The target was a STAS domain-containing protein from Thiomicrospira.

Target sequence: MSSQVTLPENLTIHHINDHFAELKQSILSENENLVFDAGQIDSIDTSGLQMLLALVENLKSREVSFNWQNVNSTLKDNALNIGLVSQLQLQ

Starting nanobody (VHH), numbered sequentially along the chain: QVQLQESGGGLVQAGDSLRLSCAASGRAFLGFQVGWFRQAPGKEREFVAASFFFSEIGDSVKGRFTISRNNAKNTVYLQMNSLKPEDTAVYYCVATDPFGFVTYTRAEDYDYWGQGTQVTVSS

Folding the sequences together gives this model.
């Protein structure tokens, strides 16, 4: 079975250090398959996108497969605006 | 992996400004801890600046140098103002995965290094 990681509501600079610390631990324990649940994301800024890219690149470097669930317009539009849709594998 | 290429170095006069650029290929800079180190002849490598979520500036250049990026160009910049002869050095762009709990000021913590660009500041 795939492990699921639920992304928090506010992926923004004021919260990003705490989120990164927690999410790093969640993904470093995974060796097979991971699913990001993006359904609760209400806000995201550049730091949030930096964090997501760092998480995704770590999974790629360890050859851990991943996919997304519940991607909303908040995440997709912000990733599109700075050219990260492909690198985050959002489509 | 990641390949880093610096540009923008050269000979300038004391008091001038200069902007260094570092372009990455292979992976997006946005997902890396990136930075700049410098090495003057006969000296150890010295921390200049680093950036991920926040920016850090070395004490010897605080107030004069800033680090920035252009996400569309996958490029990181070092803006150097009020240059002094003691800023003369080879400047290296550096990057590493941000998953370690390391200080940004240690050269040993950076996995990727550019070939360097010479900055010379004459008095």
């Amino acid at each position: 079975m795939s492990s699921q990681v639920t992304l928090p509501e506010n992926l923004t600079i004021h919260h990003i250090n705490d989120h990164f610390a927690e999410l790093k631990q969640s993904i470093l324990s995974e060796n097979e398959n991971l699913v990001f649940d993006a359904g609760q994301i209400d806000s995201i800024d550049t730091s949030g996108l930096q964090m997501l890219l760092a998480l995704v690149e770590n999974l790629k470097s360890r050859e851990v497969s991943f996919n997304w669930q519940n991607v909303n317009s908040t995440l997709k539009d912000n990733a599109l605006n700075i050219g990260l849709v492909s690198q985050l594998q959002l489509q | 992996q990641v390949q880093l290429q610096e540009s923008g170095g050269g000979l300038v006069q004391a008091g001038d400004s200069l902007r260094l650029s570092c372009a990455a290929s292979g992976r997006a800079f946005l997902g890396f801890q990136v930075g700049w180190f410098r090495q003057a002849p006969g000296k150890e490598r010295e921390f200049v600046a680093a950036s991920f979520f926040f920016s850090e500036i070395g004490d010897s250049v605080k107030g004069r140098f800033t680090i920035s990026r252009n996400n569309a160009k996958n490029t990181v910049y070092l803006q150097m103002n009020s240059l002094k002869p003691e800023d003369t050095a080879v400047y290296y762009c550096v990057a590493t995965d941000p998953f370690g709990f390391v200080t940004y000021t240690r050269a040993e913590d950076y996995d990727y290094w550019g070939q360097g660009t010479q900055v010379t500041v004459s008095s």

All structures and binding outcomes described here were computed, and none was measured.

## Candidate 1

The first candidate combined p.Leu30Ile, p.Phe54Pro and p.Phe99Trp in the starting nanobody, which served as the template. Binder Leu30 in CDR1 had touched target Gln50, and Phe54 in CDR2 target Ile13. Phe99 in CDR3 had filled a largely hydrophobic patch formed by target Phe20, Lys24, Ile27, Leu28, Ala54, Leu55 and Asn58.

Computed binding went down sharply, and no reliable complex emerged. Tryptophan may have been too large for the patch, although proline could also have distorted CDR2.

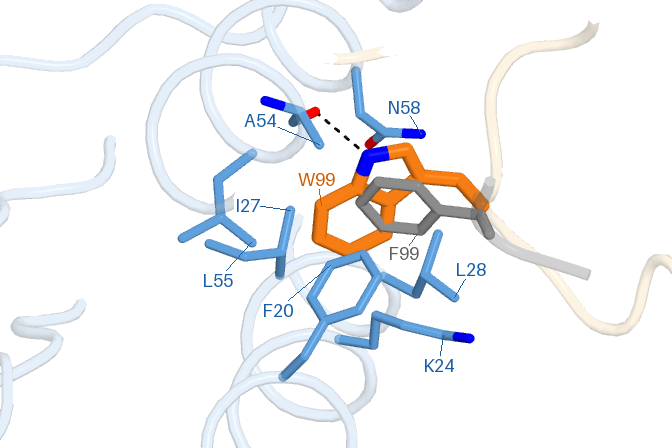
Binder p.Phe99Trp near target Phe20, Ile27 and Leu55, with the old side chain gray, the new one orange and target residues blue. The close-ups each come from a single predicted structure, whose polar contacts are dashed; only those that persist from model to model count as bonds in the text.

## Candidate 2

Next came p.Gly31Arg, p.Phe52Leu and p.Phe99Ile. Binder Gly31 had only grazed target Gln50, Leu53 and Ala54. Phe52 had packed against target Phe20 and Gln50, with a backbone hydrogen bond to the latter, and Phe99 had occupied the patch.

Computed binding went far down, and the nanobody shifted. Binder Arg31 formed a salt bridge with target Glu57, while Arg27 lost its own. Leu52 scarcely reached the target, and Ile99 moved to target Asn58 and Ser61, leaving binder Phe101 to cover part of the patch. The new contacts apparently could not replace the original packing.

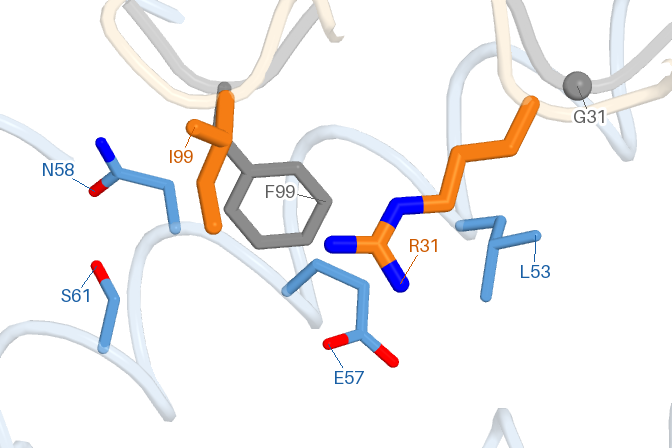
Binder p.Phe99Ile and p.Gly31Arg near target Leu53, Glu57, Asn58 and Ser61, with the old binder overlaid on the new pose.

## Candidate 3

This candidate carried p.Ala28Ser, p.Leu30Ile and p.Pro98Phe. Binder Ala28 had brushed target Leu53 and Gln87, Leu30 had packed against target Gln50 and bonded to it through the backbone, and Pro98 had rested on target Phe20.

The result was a steep drop in computed binding, with no dependable pose. Exchanging a small, rigid proline for a bulky ring may have disrupted CDR3, but the three effects could not be separated.

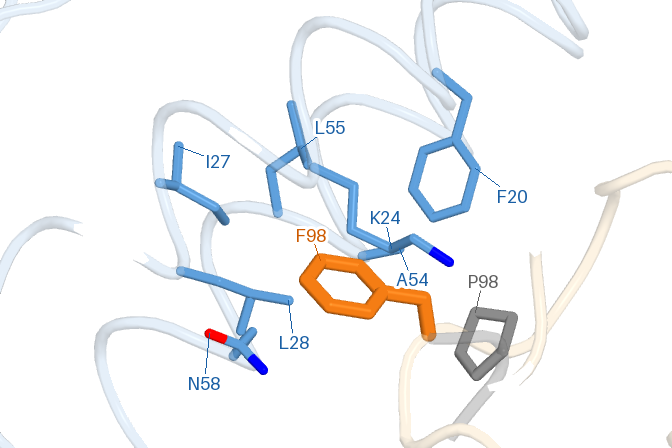
Binder p.Pro98Phe near target Phe20, Lys24 and Ala54.

## Candidate 4

Here p.Ala28Ser, at the light contact with target Leu53 and Gln87, accompanied p.Phe99Tyr in the hydrophobic patch.

Computed binding went down heavily as the pose changed. Binder Ser28 hydrogen-bonded to the backbone of target Ile82, but Tyr99 left the patch for target Ser61, and the Arg27 salt bridge disappeared. Burying tyrosine's hydroxyl among nonpolar side chains would plausibly have been costly.

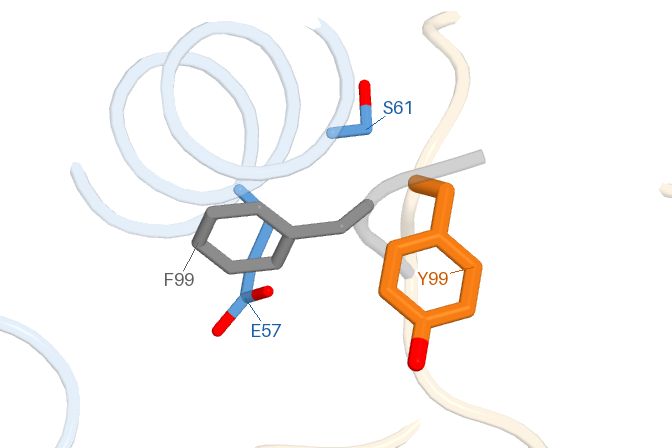
Binder p.Phe99Tyr near target Glu57 and Ser61, with the old binder superimposed on the new pose.

## Candidate 5

The substitutions were p.Leu30Phe and p.Phe53Glu. Binder Leu30 had lain against target Gln50, while Phe53 in CDR2 had occupied a second site, lined by target Ile16, Phe20, Ser47, Gln50 and Met51.

Computed binding fell a long way, and the nanobody found no convincing placement. A carboxylate was probably ill suited to this partly hydrophobic site, which offered no positive partner.

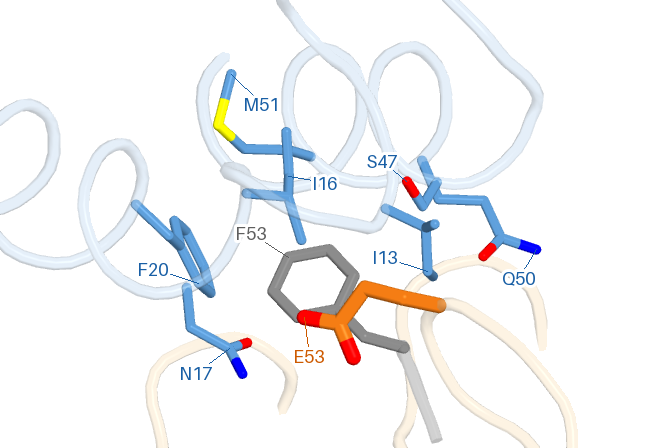
Binder p.Phe53Glu near target Ile16, Phe20 and Met51.

## Candidate 6

Adjacent CDR2 rings changed through p.Phe52Tyr and p.Phe53Lys. Both had touched target Phe20 and Gln50, with binder Phe53 also reaching target Ile16 and Met51.

Computed binding went down greatly, without a trustworthy pose. With candidate 5, this suggested that the second site disfavored either charge, though both tests included another substitution.

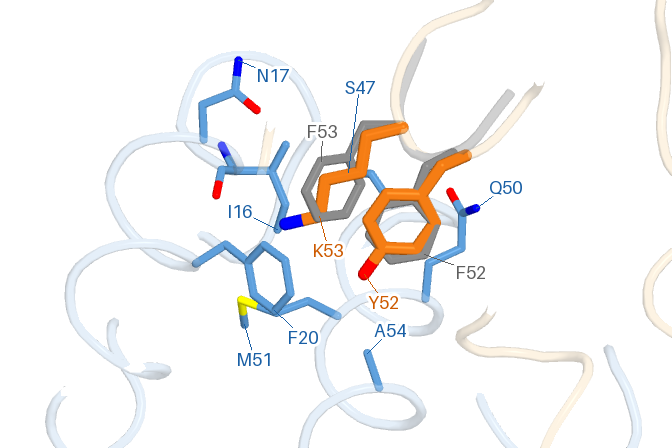
Binder p.Phe53Lys and p.Phe52Tyr near target Ile16, Phe20, Gln50 and Met51, with the variant overlaid on the earlier pose.

## Candidate 7

This candidate paired p.Ala28Asn with p.Phe99Met. Binder Ala28 had barely reached target Leu53 and Gln87, whereas Phe99 had packed extensively in the patch.

Computed binding went up, and this became the template. Binder Asn28 packed against target Leu53 and hydrogen-bonded to Gln87. Met99 kept the phenylalanine's partners, and Pro98 gained a backbone hydrogen bond to target Lys24. The added polar contacts, methionine's flexible fit, or both could have helped.

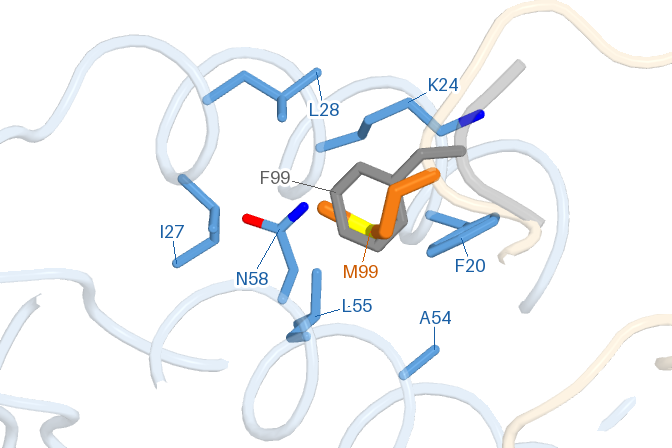
Binder p.Phe99Met near target Phe20, Ile27, Leu28 and Leu55.

## Candidate 8

The new template received p.Gln33Leu and p.Phe53Leu. Binder Gln33 in CDR1 had made no steady contact, and Phe53 had filled the second site.

Computed binding went down. Binder Leu33 stayed clear of the target, Leu53 retained the ring's partners, and neighboring residues even gained contacts. Leucine may have filled the site less completely, although an indirect effect from position 33 remained possible.

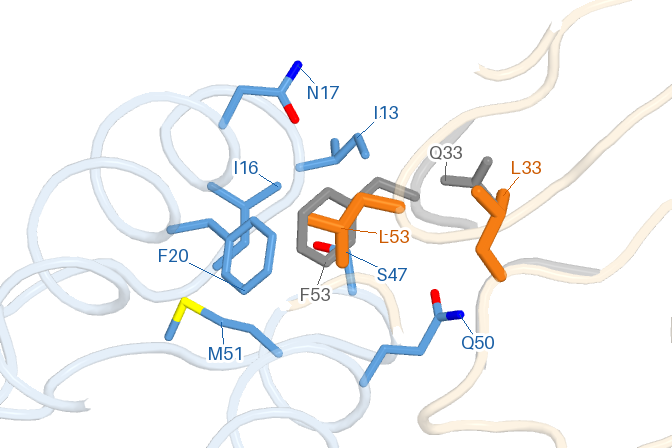
Binder p.Phe53Leu and p.Gln33Leu, shown with target Ile16, Phe20 and Met51.

## Candidate 9

In p.Phe54Leu and p.Pro98Val, the replaced binder residues had touched target Ile13 and Phe20, respectively. Pro98 had also made the backbone bond to target Lys24.

There was a large fall in computed binding. All those contacts survived, so they did not explain it. One possibility was that CDR3 depended on proline's rigidity.

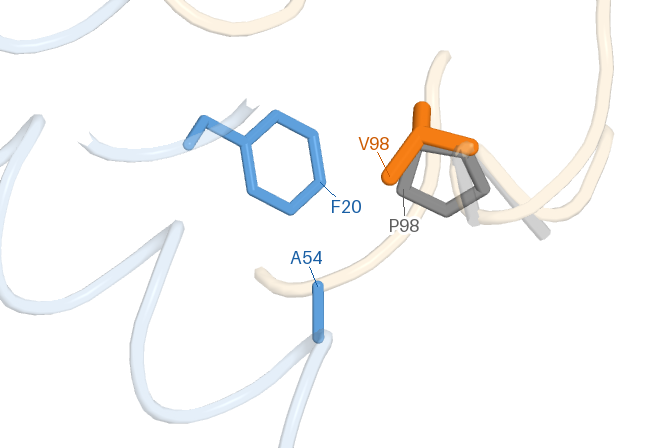
Binder p.Pro98Val near target Phe20 and Ala54.

## Candidate 10

This candidate combined p.Arg27Tyr, p.Phe53Ile and p.Phe54Asp. Binder Arg27 had formed the salt bridge with target Glu57, Phe53 had occupied the second site, and Phe54 had touched target Ile13.

Computed binding went down steeply, leaving no credible pose. Losing a charge pair and a well-packed ring together was a likely cause.

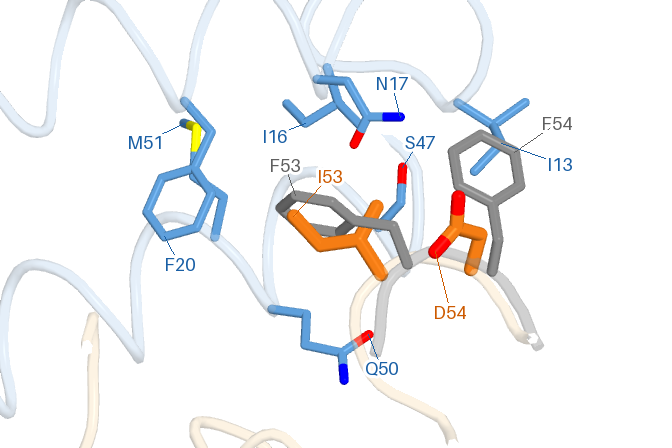
Binder p.Phe53Ile and p.Phe54Asp near target Ile13, Ile16, Phe20 and Met51.

## Candidate 11

The polar substitutions p.Leu30Asn and p.Phe52Thr replaced binder residues that had each packed against target Gln50 and bonded to it through the backbone. Phe52 had also touched target Phe20.

Computed binding dropped sharply, and placement became uncertain. Although backbone bonds do not require a particular side chain, hydrophobic packing may have held these ones in position.

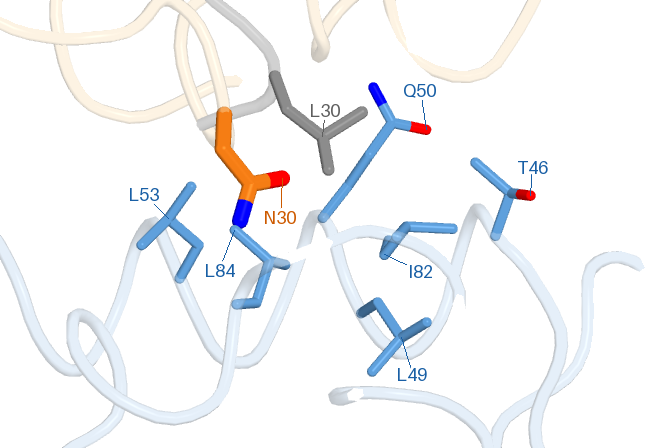
Binder p.Leu30Asn near target Gln50, Leu53 and Leu84, with the variant superimposed on the earlier pose.

## Candidate 12

Next were p.Phe54Ser, p.Met99Leu and p.Phe101Val. Binder Phe54 had touched target Ile13, Met99 had filled the patch, and Phe101 had lacked a steady contact.

Computed binding went up, making this the template. Binder Leu99 kept the full set of patch contacts, Val101 grazed target Lys24, and Ser54 made no steady contact. Binder Leu30 gained packing against target Leu53, and Phe52 against target Ala54, while Pro98 lost its backbone bond. Leucine evidently fitted the patch and the Ile13 contact seemed dispensable, but no single substitution could be credited.

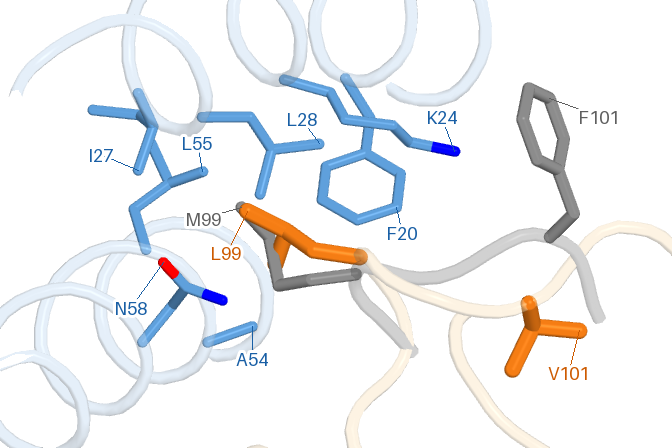
Binder p.Met99Leu and p.Phe101Val near target Phe20, Lys24, Leu28 and Leu55.

## Candidate 13

Neither p.Glu56Asp in CDR2 nor p.Gly100Leu in CDR3 replaced a residue in steady contact with the target.

Computed binding rose, and both were carried forward into the template. Binder Asp56 remained out of contact, Leu100 lightly touched target Leu28 and Asn58, and Leu30 lost a contact with target Leu84. These small changes did not clearly explain the gain, though replacing glycine might have stiffened CDR3.

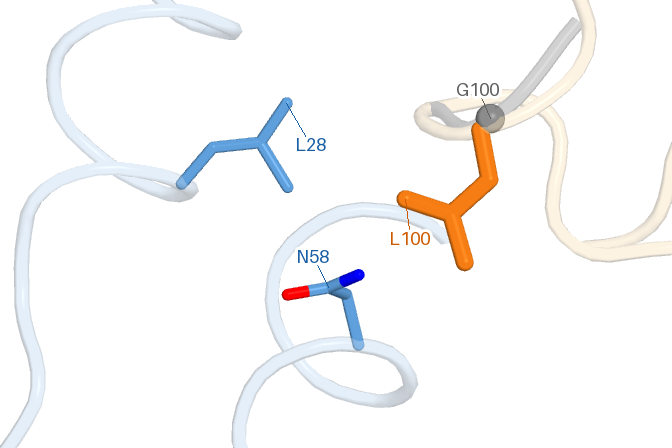
Binder p.Gly100Leu near target Leu28 and Asn58.

## Candidate 14

The substitutions p.Phe52Trp and p.Pro98Ala affected binder residues that had both packed against target Phe20 and Ala54. Phe52 had also contacted target Gln50.

Computed binding went far down. Binder Trp52 preserved the earlier contacts, but Ala98 hardly reached its partners. Lost proline packing and rigidity would fit the other results at position 98, although crowding by tryptophan could have contributed.

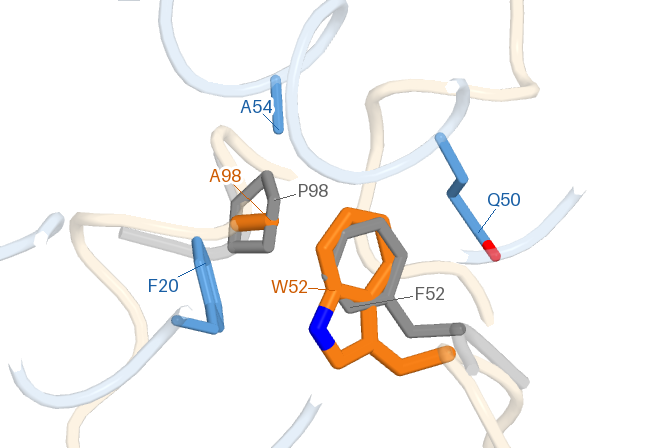
Binder p.Phe52Trp and p.Pro98Ala near target Phe20, Gln50 and Ala54.

## Candidate 15

This candidate joined p.Phe52Met with p.Asp97Ala. Binder Phe52 had packed against target Phe20, Gln50 and Ala54, and Asp97 in CDR3 had hydrogen-bonded to target Asn58.

The decline in computed binding was large, and no reliable pose remained. Methionine lacked the flat ring and alanine could not make the side-chain bond, so either loss might have been responsible.

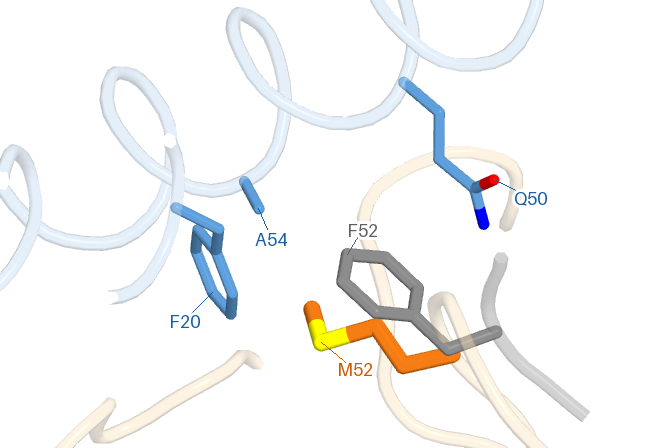
Binder p.Phe52Met near target Phe20, Gln50 and Ala54.

## Candidate 16

Here p.Asn28Thr accompanied p.Ile57Tyr. Binder Asn28 had packed against target Leu53 and bonded to Gln87, while Ile57 in CDR2 had made no steady contact.

Computed binding was essentially unchanged, and the template was retained. Binder Thr28 reproduced both interactions, and Tyr57 stayed off the target. Threonine's hydroxyl and methyl groups apparently served as well as asparagine's side chain.

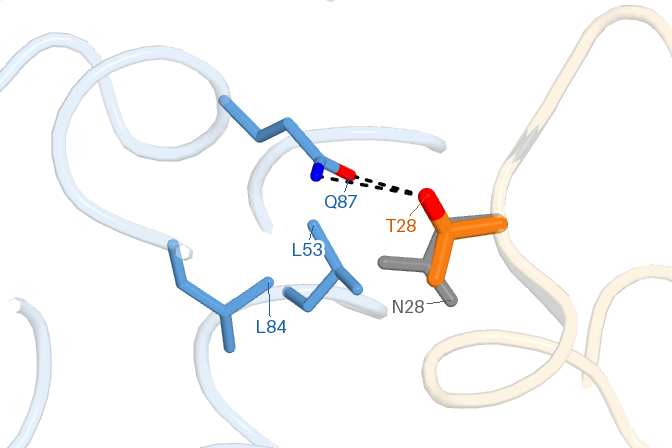
Binder p.Asn28Thr near target Leu53, Leu84 and Gln87.

## Candidate 17

This candidate carried p.Phe53Leu, p.Ser55Thr and p.Tyr110Trp. Of the replaced binder residues, only Phe53, in the second site, had steadily touched the target.

Computed binding went down. Binder Leu53 no longer reached target Ser47, Pro98 lost its packing against target Phe20, and Thr55 and Trp110 made no steady contact. Since candidate 8 shared p.Phe53Leu and also declined, the site probably preferred the larger ring.

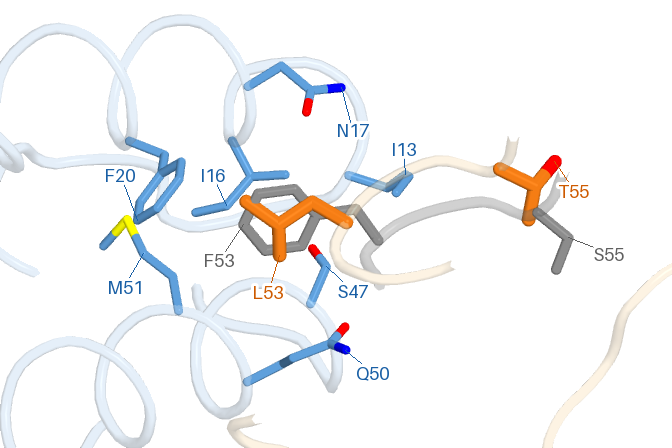
Binder p.Phe53Leu and p.Ser55Thr, shown with target Ile16, Phe20, Ser47 and Met51.

## What the predictions favored

Candidate 13 was the best design, with a confidently modelled interface and computed binding far above the start. It carried p.Ala28Asn, p.Phe54Ser, p.Glu56Asp, p.Phe99Leu, p.Gly100Leu and p.Phe101Val.

Final sequence: QVQLQESGGGLVQAGDSLRLSCAASGRNFLGFQVGWFRQAPGKEREFVAASFFSSDIGDSVKGRFTISRNNAKNTVYLQMNSLKPEDTAVYYCVATDPLLVVTYTRAEDYDYWGQGTQVTVSS

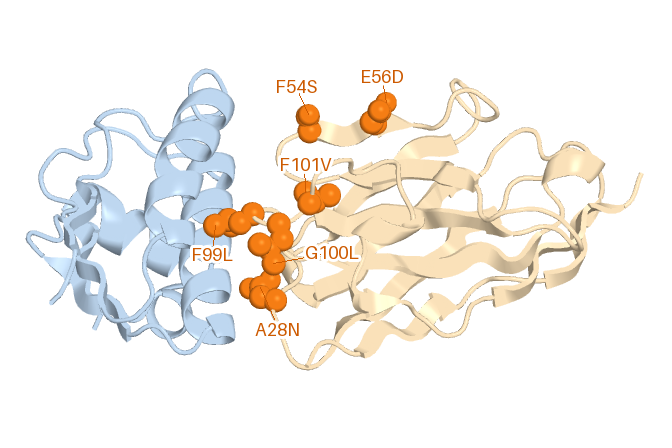
The whole final complex, with the target pale blue, the binder pale orange and side chains that differ from the start as orange spheres.

The predictions favored hydrophobic packing on the helical surface around target Phe20. At binder position 99, leucine or methionine suited the patch containing target Ile27, Leu28 and Leu55, whereas candidates with tryptophan, tyrosine or isoleucine fared poorly. Phenylalanine was preferred at binder position 53, against target Ile16 and Met51, and at 52, against target Phe20 and Gln50. Every candidate replacing either ring, binder Leu30 or binder Pro98 lost computed binding, though always alongside other substitutions.

Around this core, the favored polar contacts were binder Arg27 with target Glu57, binder Asp97 with target Asn58, and asparagine or threonine at binder position 28 with target Gln87. Binder positions 54, 56, 57, 100 and 101 tolerated some change. The predictions argued against putting charge at position 53, adding bulk or a hydroxyl to the ring at 99, or giving up the proline at 98.